# Mutating a helical minibinder against a chagasin-domain protein, one replacement at a time

The target is a proteinase inhibitor I42 chagasin domain-containing protein from Betaproteobacteria, and the stretch used here may be only one domain of it. Chagasin-family proteins are known as inhibitors of cysteine proteases.

Target sequence: MSPSRALAVALTALAVAACSSNPAADPWNRAPIVRNTDASIEGRSETVKRGDTLAVHLESNPSTGYRWELTRLAGAAVAQIGIPDYQPETAAGVPRIGAPGHTTFRFRAMQPGTSSIELALRRPWETGVAPAKTVRFEISVP

Starting binder, 90 residues: MKLIAELDHDFDKGELKNIKVYAEKEDGKIKFTVEVEDYSFIFYADEEVYKLDPTKDLEDEDEKAKKLYYWLEGIIQDIVYILKEEAENQ

The site on the target is a patchwork. A short helical stretch (P62, S63, T64) runs into G65 and the strand residue R67. Next to these are Y86 and P88, also on strands, and several loops: T90, the run from V94 to A99, and R123, P124 and W125. It offers greasy surface, exposed backbone and a few positive charges.

The starting binder meets this site with one strand near its start (L7, F11, D12) and one long helix (K67 to E85). On the strand, D12 forms a salt bridge with the target's R123. On the helix, E73 does the same with R67, Y70 and W71 sit by W125, and I75, D78 and I79 gather around I97.

All structures and outcomes below are computed by a structure prediction model; nothing here is a lab measurement. Each mutant is compared with the parent sequence, meaning the best design so far.

## Y70W

If Y70W is made, binding to the target is likely to be poorer. The parent sequence stays as it is. Y70 is on the binder's helix, where its backbone hydrogen-bonds to the target's R67 and its ring rests against R67, P124 and W125. W70 keeps all of that, so the local contacts don't explain the loss. The differences are elsewhere: L7 and I75 both come away from I97, and D12 loses its salt bridge with R123. Binder residue H9 gains a hydrogen bond to the backbone of S63, and W71 now touches T64. Tryptophan is larger than tyrosine, and the extra bulk may disturb the neighbors.

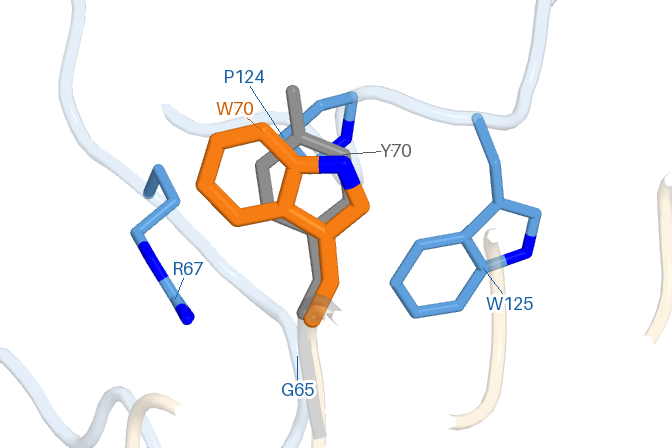
Close-up of Y70W, old side chain gray, new one orange, with target residues G65, R67, P124 and W125 in blue. Each close-up shows one of several predicted models, with close polar atoms joined by dashes; some don't hold up in repeat predictions, and the text doesn't count them.

## Q77F

Scored Q77F. Verdict: neutral, as a prediction, so the replacement is not carried forward. Q77 is further along the helix, against the target's Y86. F77 keeps that contact and adds P62, which suits a greasy aromatic side chain. H9 also gains a hydrogen bond to the backbone of S63, and W71 reaches T64 and G65. Against that, the salt bridge between D12 and R123 disappears. The gains and the lost charge pair may roughly cancel.

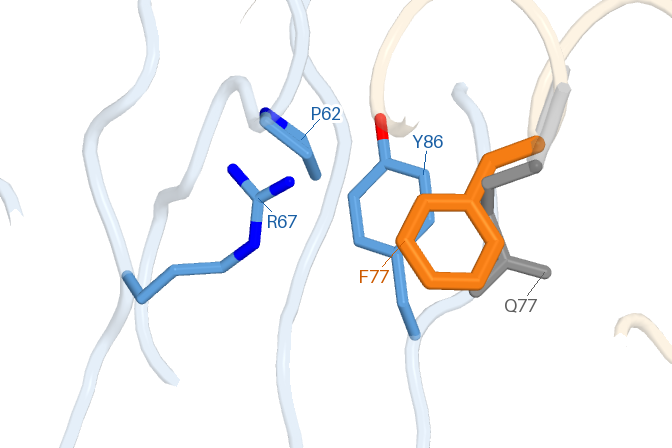
Close-up of Q77F with target residues P62, R67 and Y86.

## H9Q with G74A

The H9Q and G74A double mutant is set against the parent sequence, and its predicted binding to the target is found to be far inferior. Neither replacement is kept. In the parent, H9 on the strand makes only slight contact with S63, I97 and G98, and G74 on the helix only grazes P62, S63 and R67. The mutant's placement on the target is too uncertain to read new contacts from, so the structure can't explain the drop. Because the two changes come together, the blame can't be divided between them.

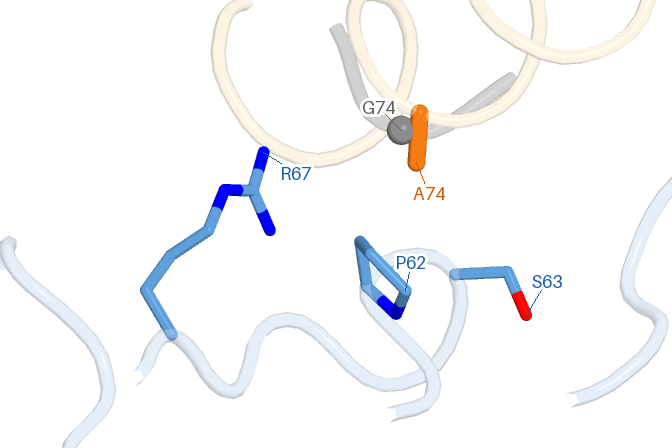
Close-up of G74A with target residues P62, S63 and R67.

## I82W

Following I82W, the modelled complex with the target is less stable, and the parent sequence stands. I82 is near the far end of the helix, lying against the target's P95 and R96. W82 keeps only a faint touch on P95 and loses R96, while L7 lets go of I97. More greasy surface doesn't bring more contact here. The likely reason is size: the larger side chain seems not to fit where isoleucine does.

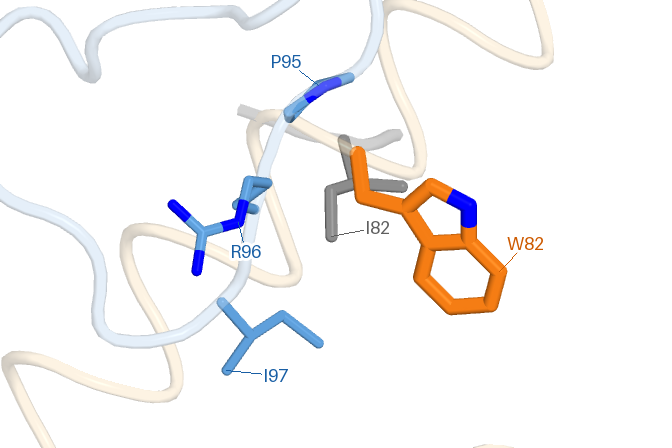
Close-up of I82W with target residues P95, R96 and I97.

## D78H

If D78H is engineered into this binder, the target is predicted to find it a much looser partner. The parent keeps its aspartate. D78 does two jobs on the helix: it lies against I97, and its side chain hydrogen-bonds to the backbone of G98. With H78 the model can't settle on a reliable arrangement, so there are no new contacts to compare. Histidine is bulkier than aspartate and lacks its full negative charge, and either difference could plausibly matter.

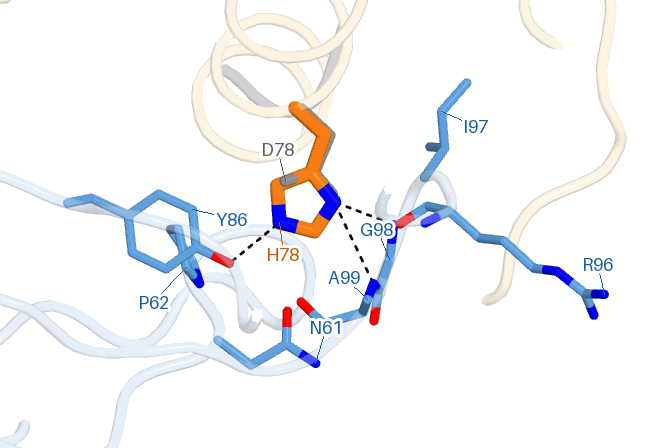
Close-up of D78H with target residues N61, P62, Y86, R96, I97, G98 and A99.

## E85H

If E85H is made, binding to the target is likely to be better. This replacement is carried forward, so the parent sequence now has H85. Position 85 is close to the end of the helix, where the glutamate simply rests against the target's P95. H85 keeps that contact and adds a side-chain hydrogen bond to the backbone of G93. A side chain that is both aromatic and polar can do both things, which probably accounts for the gain.

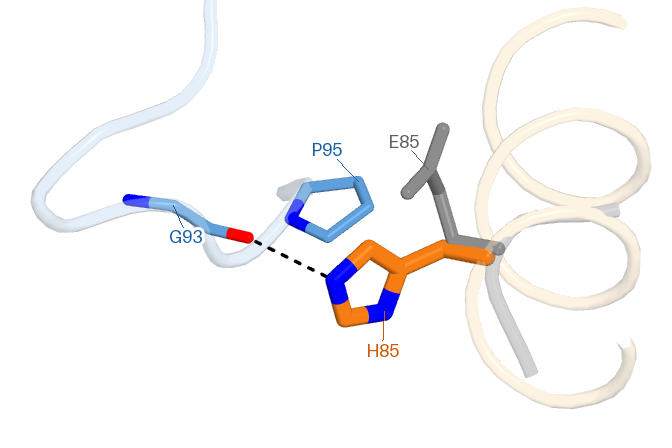
Close-up of E85H with target residues G93 and P95.

## D78S with I82L

Scored D78S together with I82L. Verdict: a large predicted loss, and neither change is kept. S78 still touches I97 and still hydrogen-bonds to the backbone of G98, just as D78 does. L82 holds on to P95 but loses R96. The binder also shifts on the target, H9 gains contact with S63, and P54 of the binder leaves the target's I83. Those changes look modest beside the size of the drop. Serine does lack aspartate's negative charge, which may count for something, but the pair can't show which replacement does the harm.

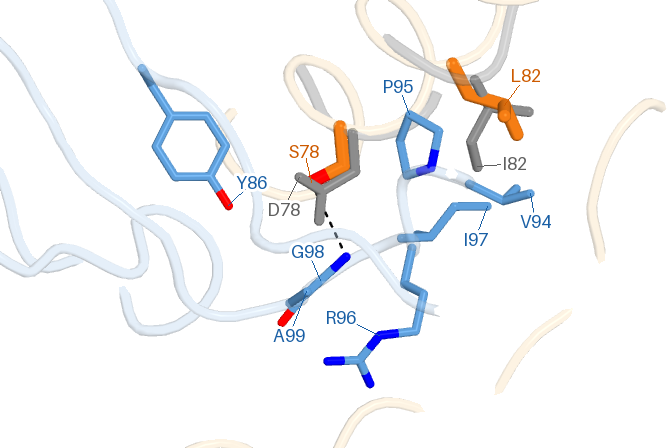
Close-up of D78S and I82L with target residues Y86, V94, P95, R96, I97, G98 and A99.

## I75K

The I75K mutant is set against the parent sequence, and its predicted binding to the target is found to be far inferior. Isoleucine stays. I75 sits mid-helix with its greasy side chain against the target's I97. K75 leaves the model without a trustworthy placement, so its contacts can't be read. The simplest inference is that a charged lysine is a poor match for a spot where one greasy side chain meets another.

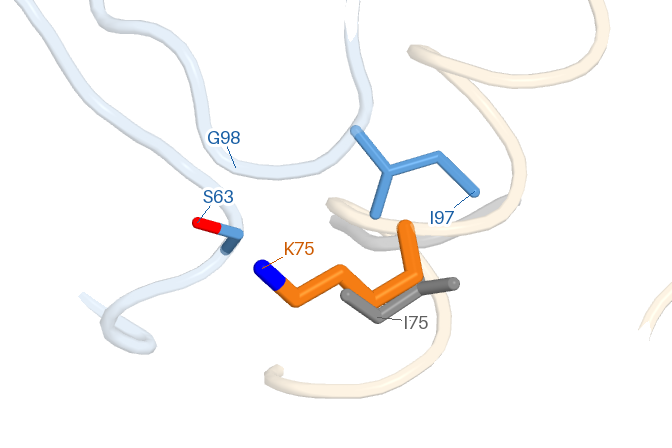
Close-up of I75K, laid onto the earlier design's pose, with target residues S63, I97 and G98.

## Y70W, now with H85 in the parent

Following Y70W, the modelled complex with the target is less stable, as it was in the original background. Y70 stays. This time W70 keeps the backbone hydrogen bond to R67 and the contacts with P124 and W125, but its ring no longer touches R67. The binder shifts, and P54 loses I83, while H9 gains a hydrogen bond to the backbone of S63. The local losses differ between the two attempts, but the ranking doesn't. That fits the idea that tryptophan is a little too large here, without proving it.

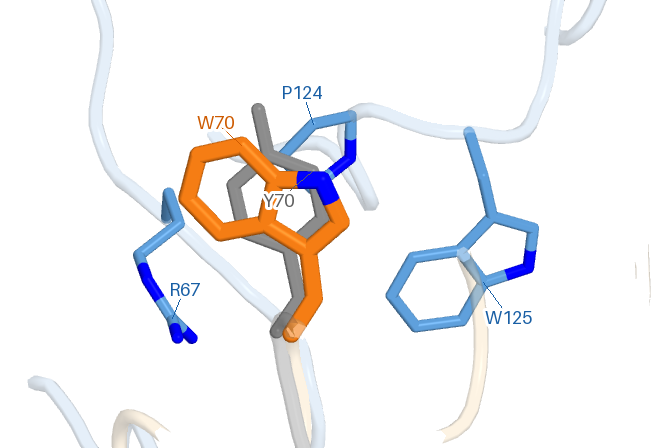
Close-up of Y70W with target residues R67, P124 and W125.

## A5Q with Q77M

If A5Q and Q77M are engineered into this binder together, the target is predicted to find it a tighter partner. Both are carried forward. A5 is on the strand and has no steady contact with the target, while Q5 is long enough to reach I97. On the helix, Q77 touches only Y86, while M77 touches Y86 and P62. The binder shifts slightly and P54 leaves I83. Both new side chains add contact, and methionine's greasy character suits P62 and Y86, but the credit belongs to the pair.

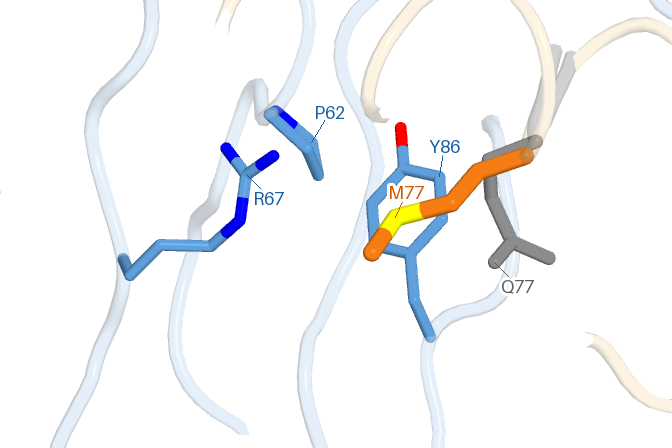
Close-up of Q77M with target residues P62, R67 and Y86.

## E63W with E73D

If E63W and E73D are made, binding to the target is likely to be much poorer. The parent sequence is unchanged. E63, at the early end of the helix, lies against the target's W125, and so does W63. E73 and D73 both form the salt bridge with R67. Around them, K66 loses W125, and W71 swaps its hydrogen bond from the backbone of T64 to that of S63. H9 gains both a hydrogen bond and contact at S63. None of this clearly explains so large a drop, and the two replacements can't be separated.

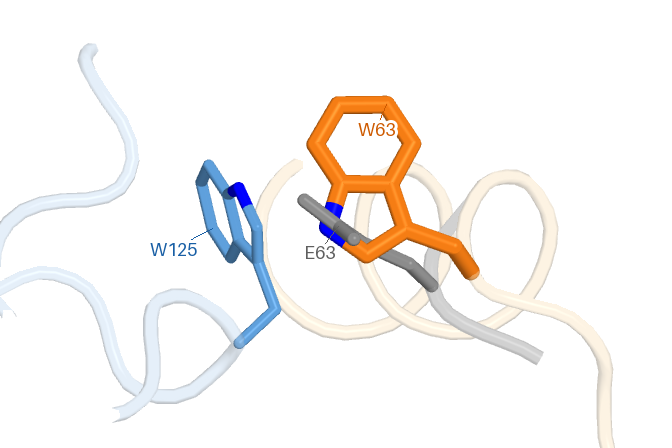
Close-up of E63W with target residue W125.

## W71H

Scored W71H. Verdict: a large predicted gain, and H71 joins the parent sequence. W71 is on the helix facing the target's short helical stretch, and in this parent its one clear contact is a side-chain hydrogen bond to the backbone of T64. H71 hydrogen-bonds to the backbone of both S63 and T64 and also rests against T64, G65 and W125. H9 gains a hydrogen bond and contact at S63 as well, although H85 gives up its bond to G93. Histidine is smaller than tryptophan and more polar, which plausibly suits a spot rich in exposed backbone.

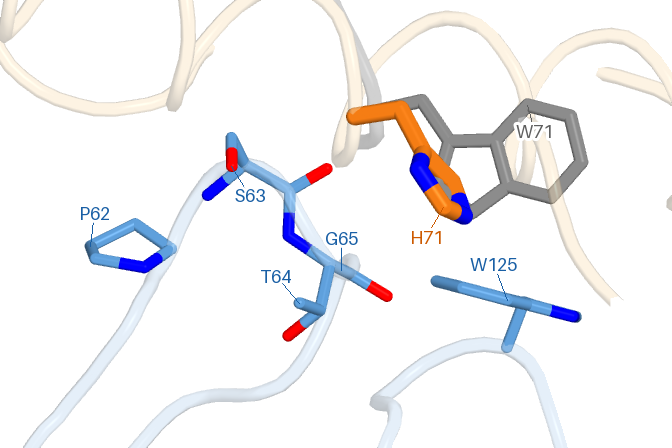
Close-up of W71H with target residues P62, S63, T64, G65 and W125.

## E63D

The E63D mutant is set against the parent sequence, and its predicted binding to the target is found to be indistinguishable. Glutamate stays. E63 lies against W125, while the shorter D63 only just reaches it, and H71 loses its own contact with W125 too. The charge is the same and the side chain is one carbon shorter. Since the ranking holds, these particular contacts with W125 seem to contribute little.

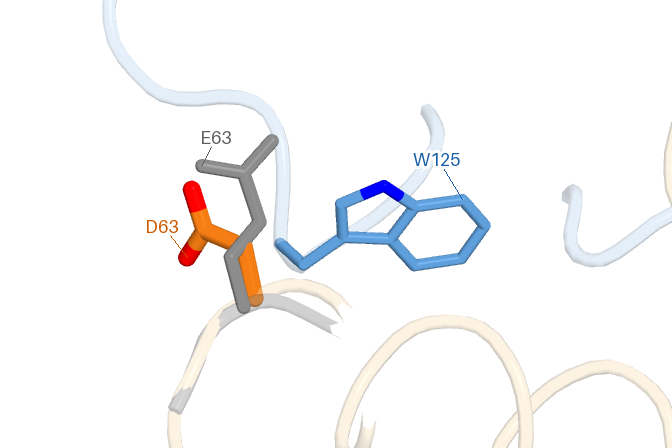
Close-up of E63D with target residue W125.

## Y81A

Following Y81A, the modelled complex with the target is equally stable, and the tyrosine is retained. Y81 is on the later part of the helix, against P88, T90 and P95. A81 loses T90 but still touches both prolines. Nearby, I82 picks up R96 and H85 picks up P95. Removing a large aromatic ring usually costs contact, and here the neighbors may be making up for it.

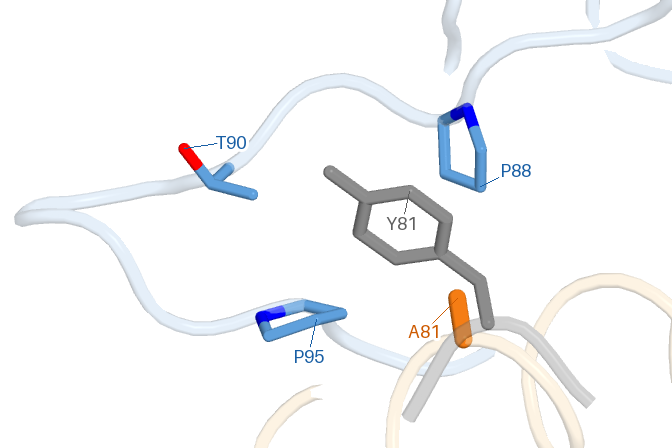
Close-up of Y81A with target residues P88, T90 and P95.

## Q5E

If Q5E is engineered into this binder, the target is predicted to find it an unchanged partner. Q5 stays in the parent. On the strand, Q5 and E5 both rest against I97, and the only other difference is that I82 loses P95. The two side chains are nearly the same size, so it seems that reach matters more than charge at this position.

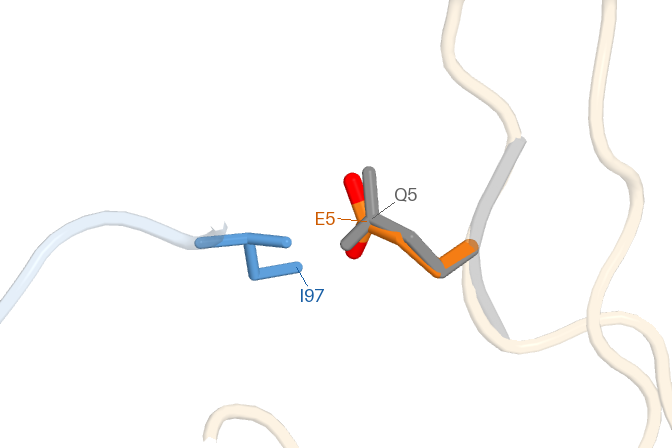
Close-up of Q5E with target residue I97.

## D12H with E73D

If D12H and E73D are made, binding to the target is likely to be poorer, and neither is kept. D12 on the strand forms a salt bridge with R123, and H12 finds no lasting contact at all. D73 keeps its salt bridge with R67. Histidine is mostly neutral at physiological pH, so it is a weak stand-in for an acid facing an arginine. That makes D12H the likelier culprit, but the pair doesn't isolate it.

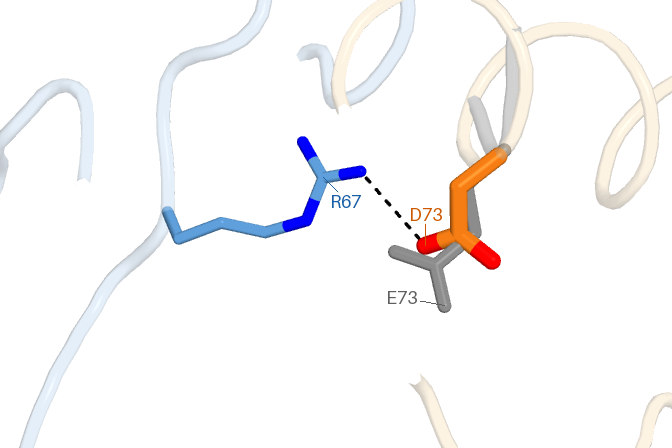
Close-up of E73D, with the old binder laid onto the new pose, and target residue R67.

## H9I

Scored H9I. Verdict: a predicted loss, and histidine stays. In this parent, H9 on the strand rests against S63 and hydrogen-bonds to its backbone. I9 does neither. I75 moves into contact with S63, but D12 loses its salt bridge with R123. Isoleucine's side chain can't hydrogen-bond, which probably explains at least part of the drop.

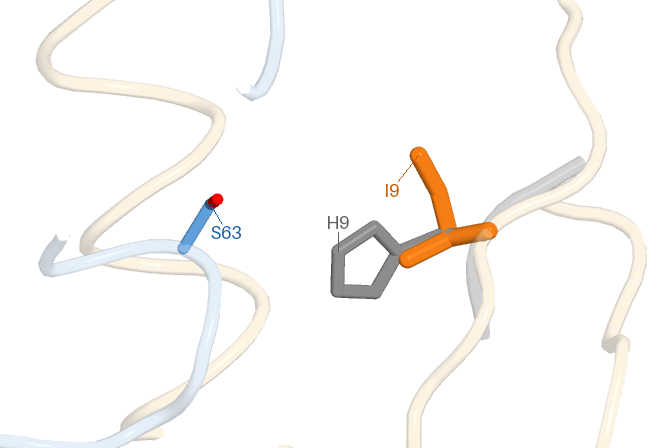
Close-up of H9I with target residue S63.

## I75V

The I75V mutant is set against the parent sequence, and its predicted binding to the target is found to be indistinguishable. Isoleucine remains. V75 is slightly smaller and only brushes S63 and I97, where I75 sits firmly against I97. Meanwhile I82 gains R96 and H85 gains P95, which may offset the thinner contact. Valine is still greasy, so the character of the spot is preserved.

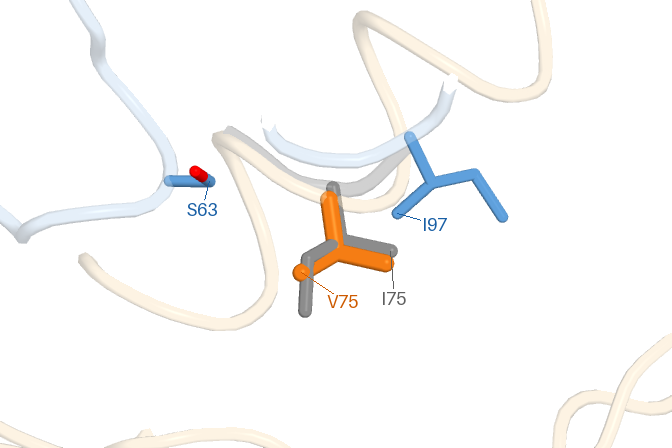
Close-up of I75V with target residues S63 and I97.

## The best design

The best design overall is the W71H mutant, which carries A5Q, W71H, Q77M and E85H relative to the starting binder. It is predicted to bind far better than the start, and its modelled interface is a confident one.

Final binder sequence: MKLIQELDHDFDKGELKNIKVYAEKEDGKIKFTVEVEDYSFIFYADEEVYKLDPTKDLEDEDEKAKKLYYHLEGIIMDIVYILKHEAENQ

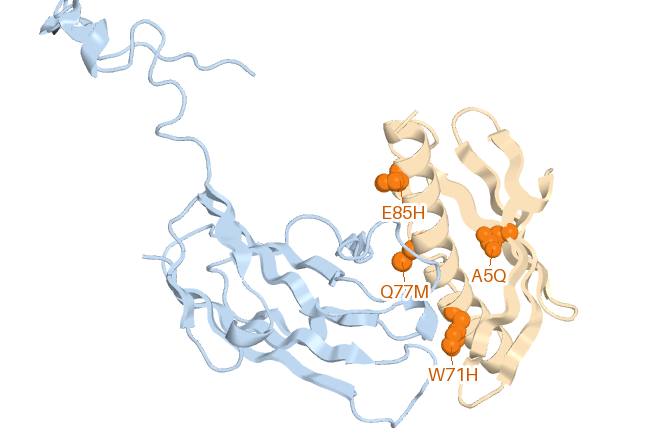
The whole final complex, target pale blue and binder pale orange, with the side chains that differ from the start shown as orange spheres.

## What this target wants from a binder

The predictions favor a helix that carries most of the interface, with a strand supporting it. The clearest lesson is at position 71, beside S63, T64 and G65, where a compact, polar aromatic side chain is favored: histidine ranks far above tryptophan. Position 9 on the strand also favors histidine, which can hydrogen-bond to the backbone of S63. Isoleucine is poorer there, and glutamine has been tried only alongside G74A, in a mutant that ranks far worse.

Around I97, position 75 should stay greasy. Isoleucine and valine rank alike, and lysine is much poorer. Position 78 favors aspartate, which meets both I97 and the backbone of G98. Histidine does badly there, and serine does too, though only in a pair with I82L. Position 82 favors isoleucine over tryptophan near P95 and R96, while leucine is untested by itself.

At position 70, tyrosine beats tryptophan in both backgrounds, so extra bulk beside R67, P124 and W125 is best avoided. At position 85, histidine is favored over glutamate, although its contacts vary from one parent to the next. At position 77, methionine reaches P62 and Y86 and belongs to a winning pair with A5Q, while phenylalanine merely ties with the original glutamine. At position 5, glutamine and glutamate rank alike.

Acids at 12 and 73 match the target's R123 and R67, but the evidence is softer. Their replacements are never tested alone, and Q77F loses the R123 salt bridge without dropping in rank. Positions 63 and 81 look forgiving, since E63D and Y81A change little. For further mutants, the predictions favor keeping the histidines at 9 and 71, the aspartate at 78 and a greasy residue at 75, and avoiding oversized rings at 70, 71 and 82.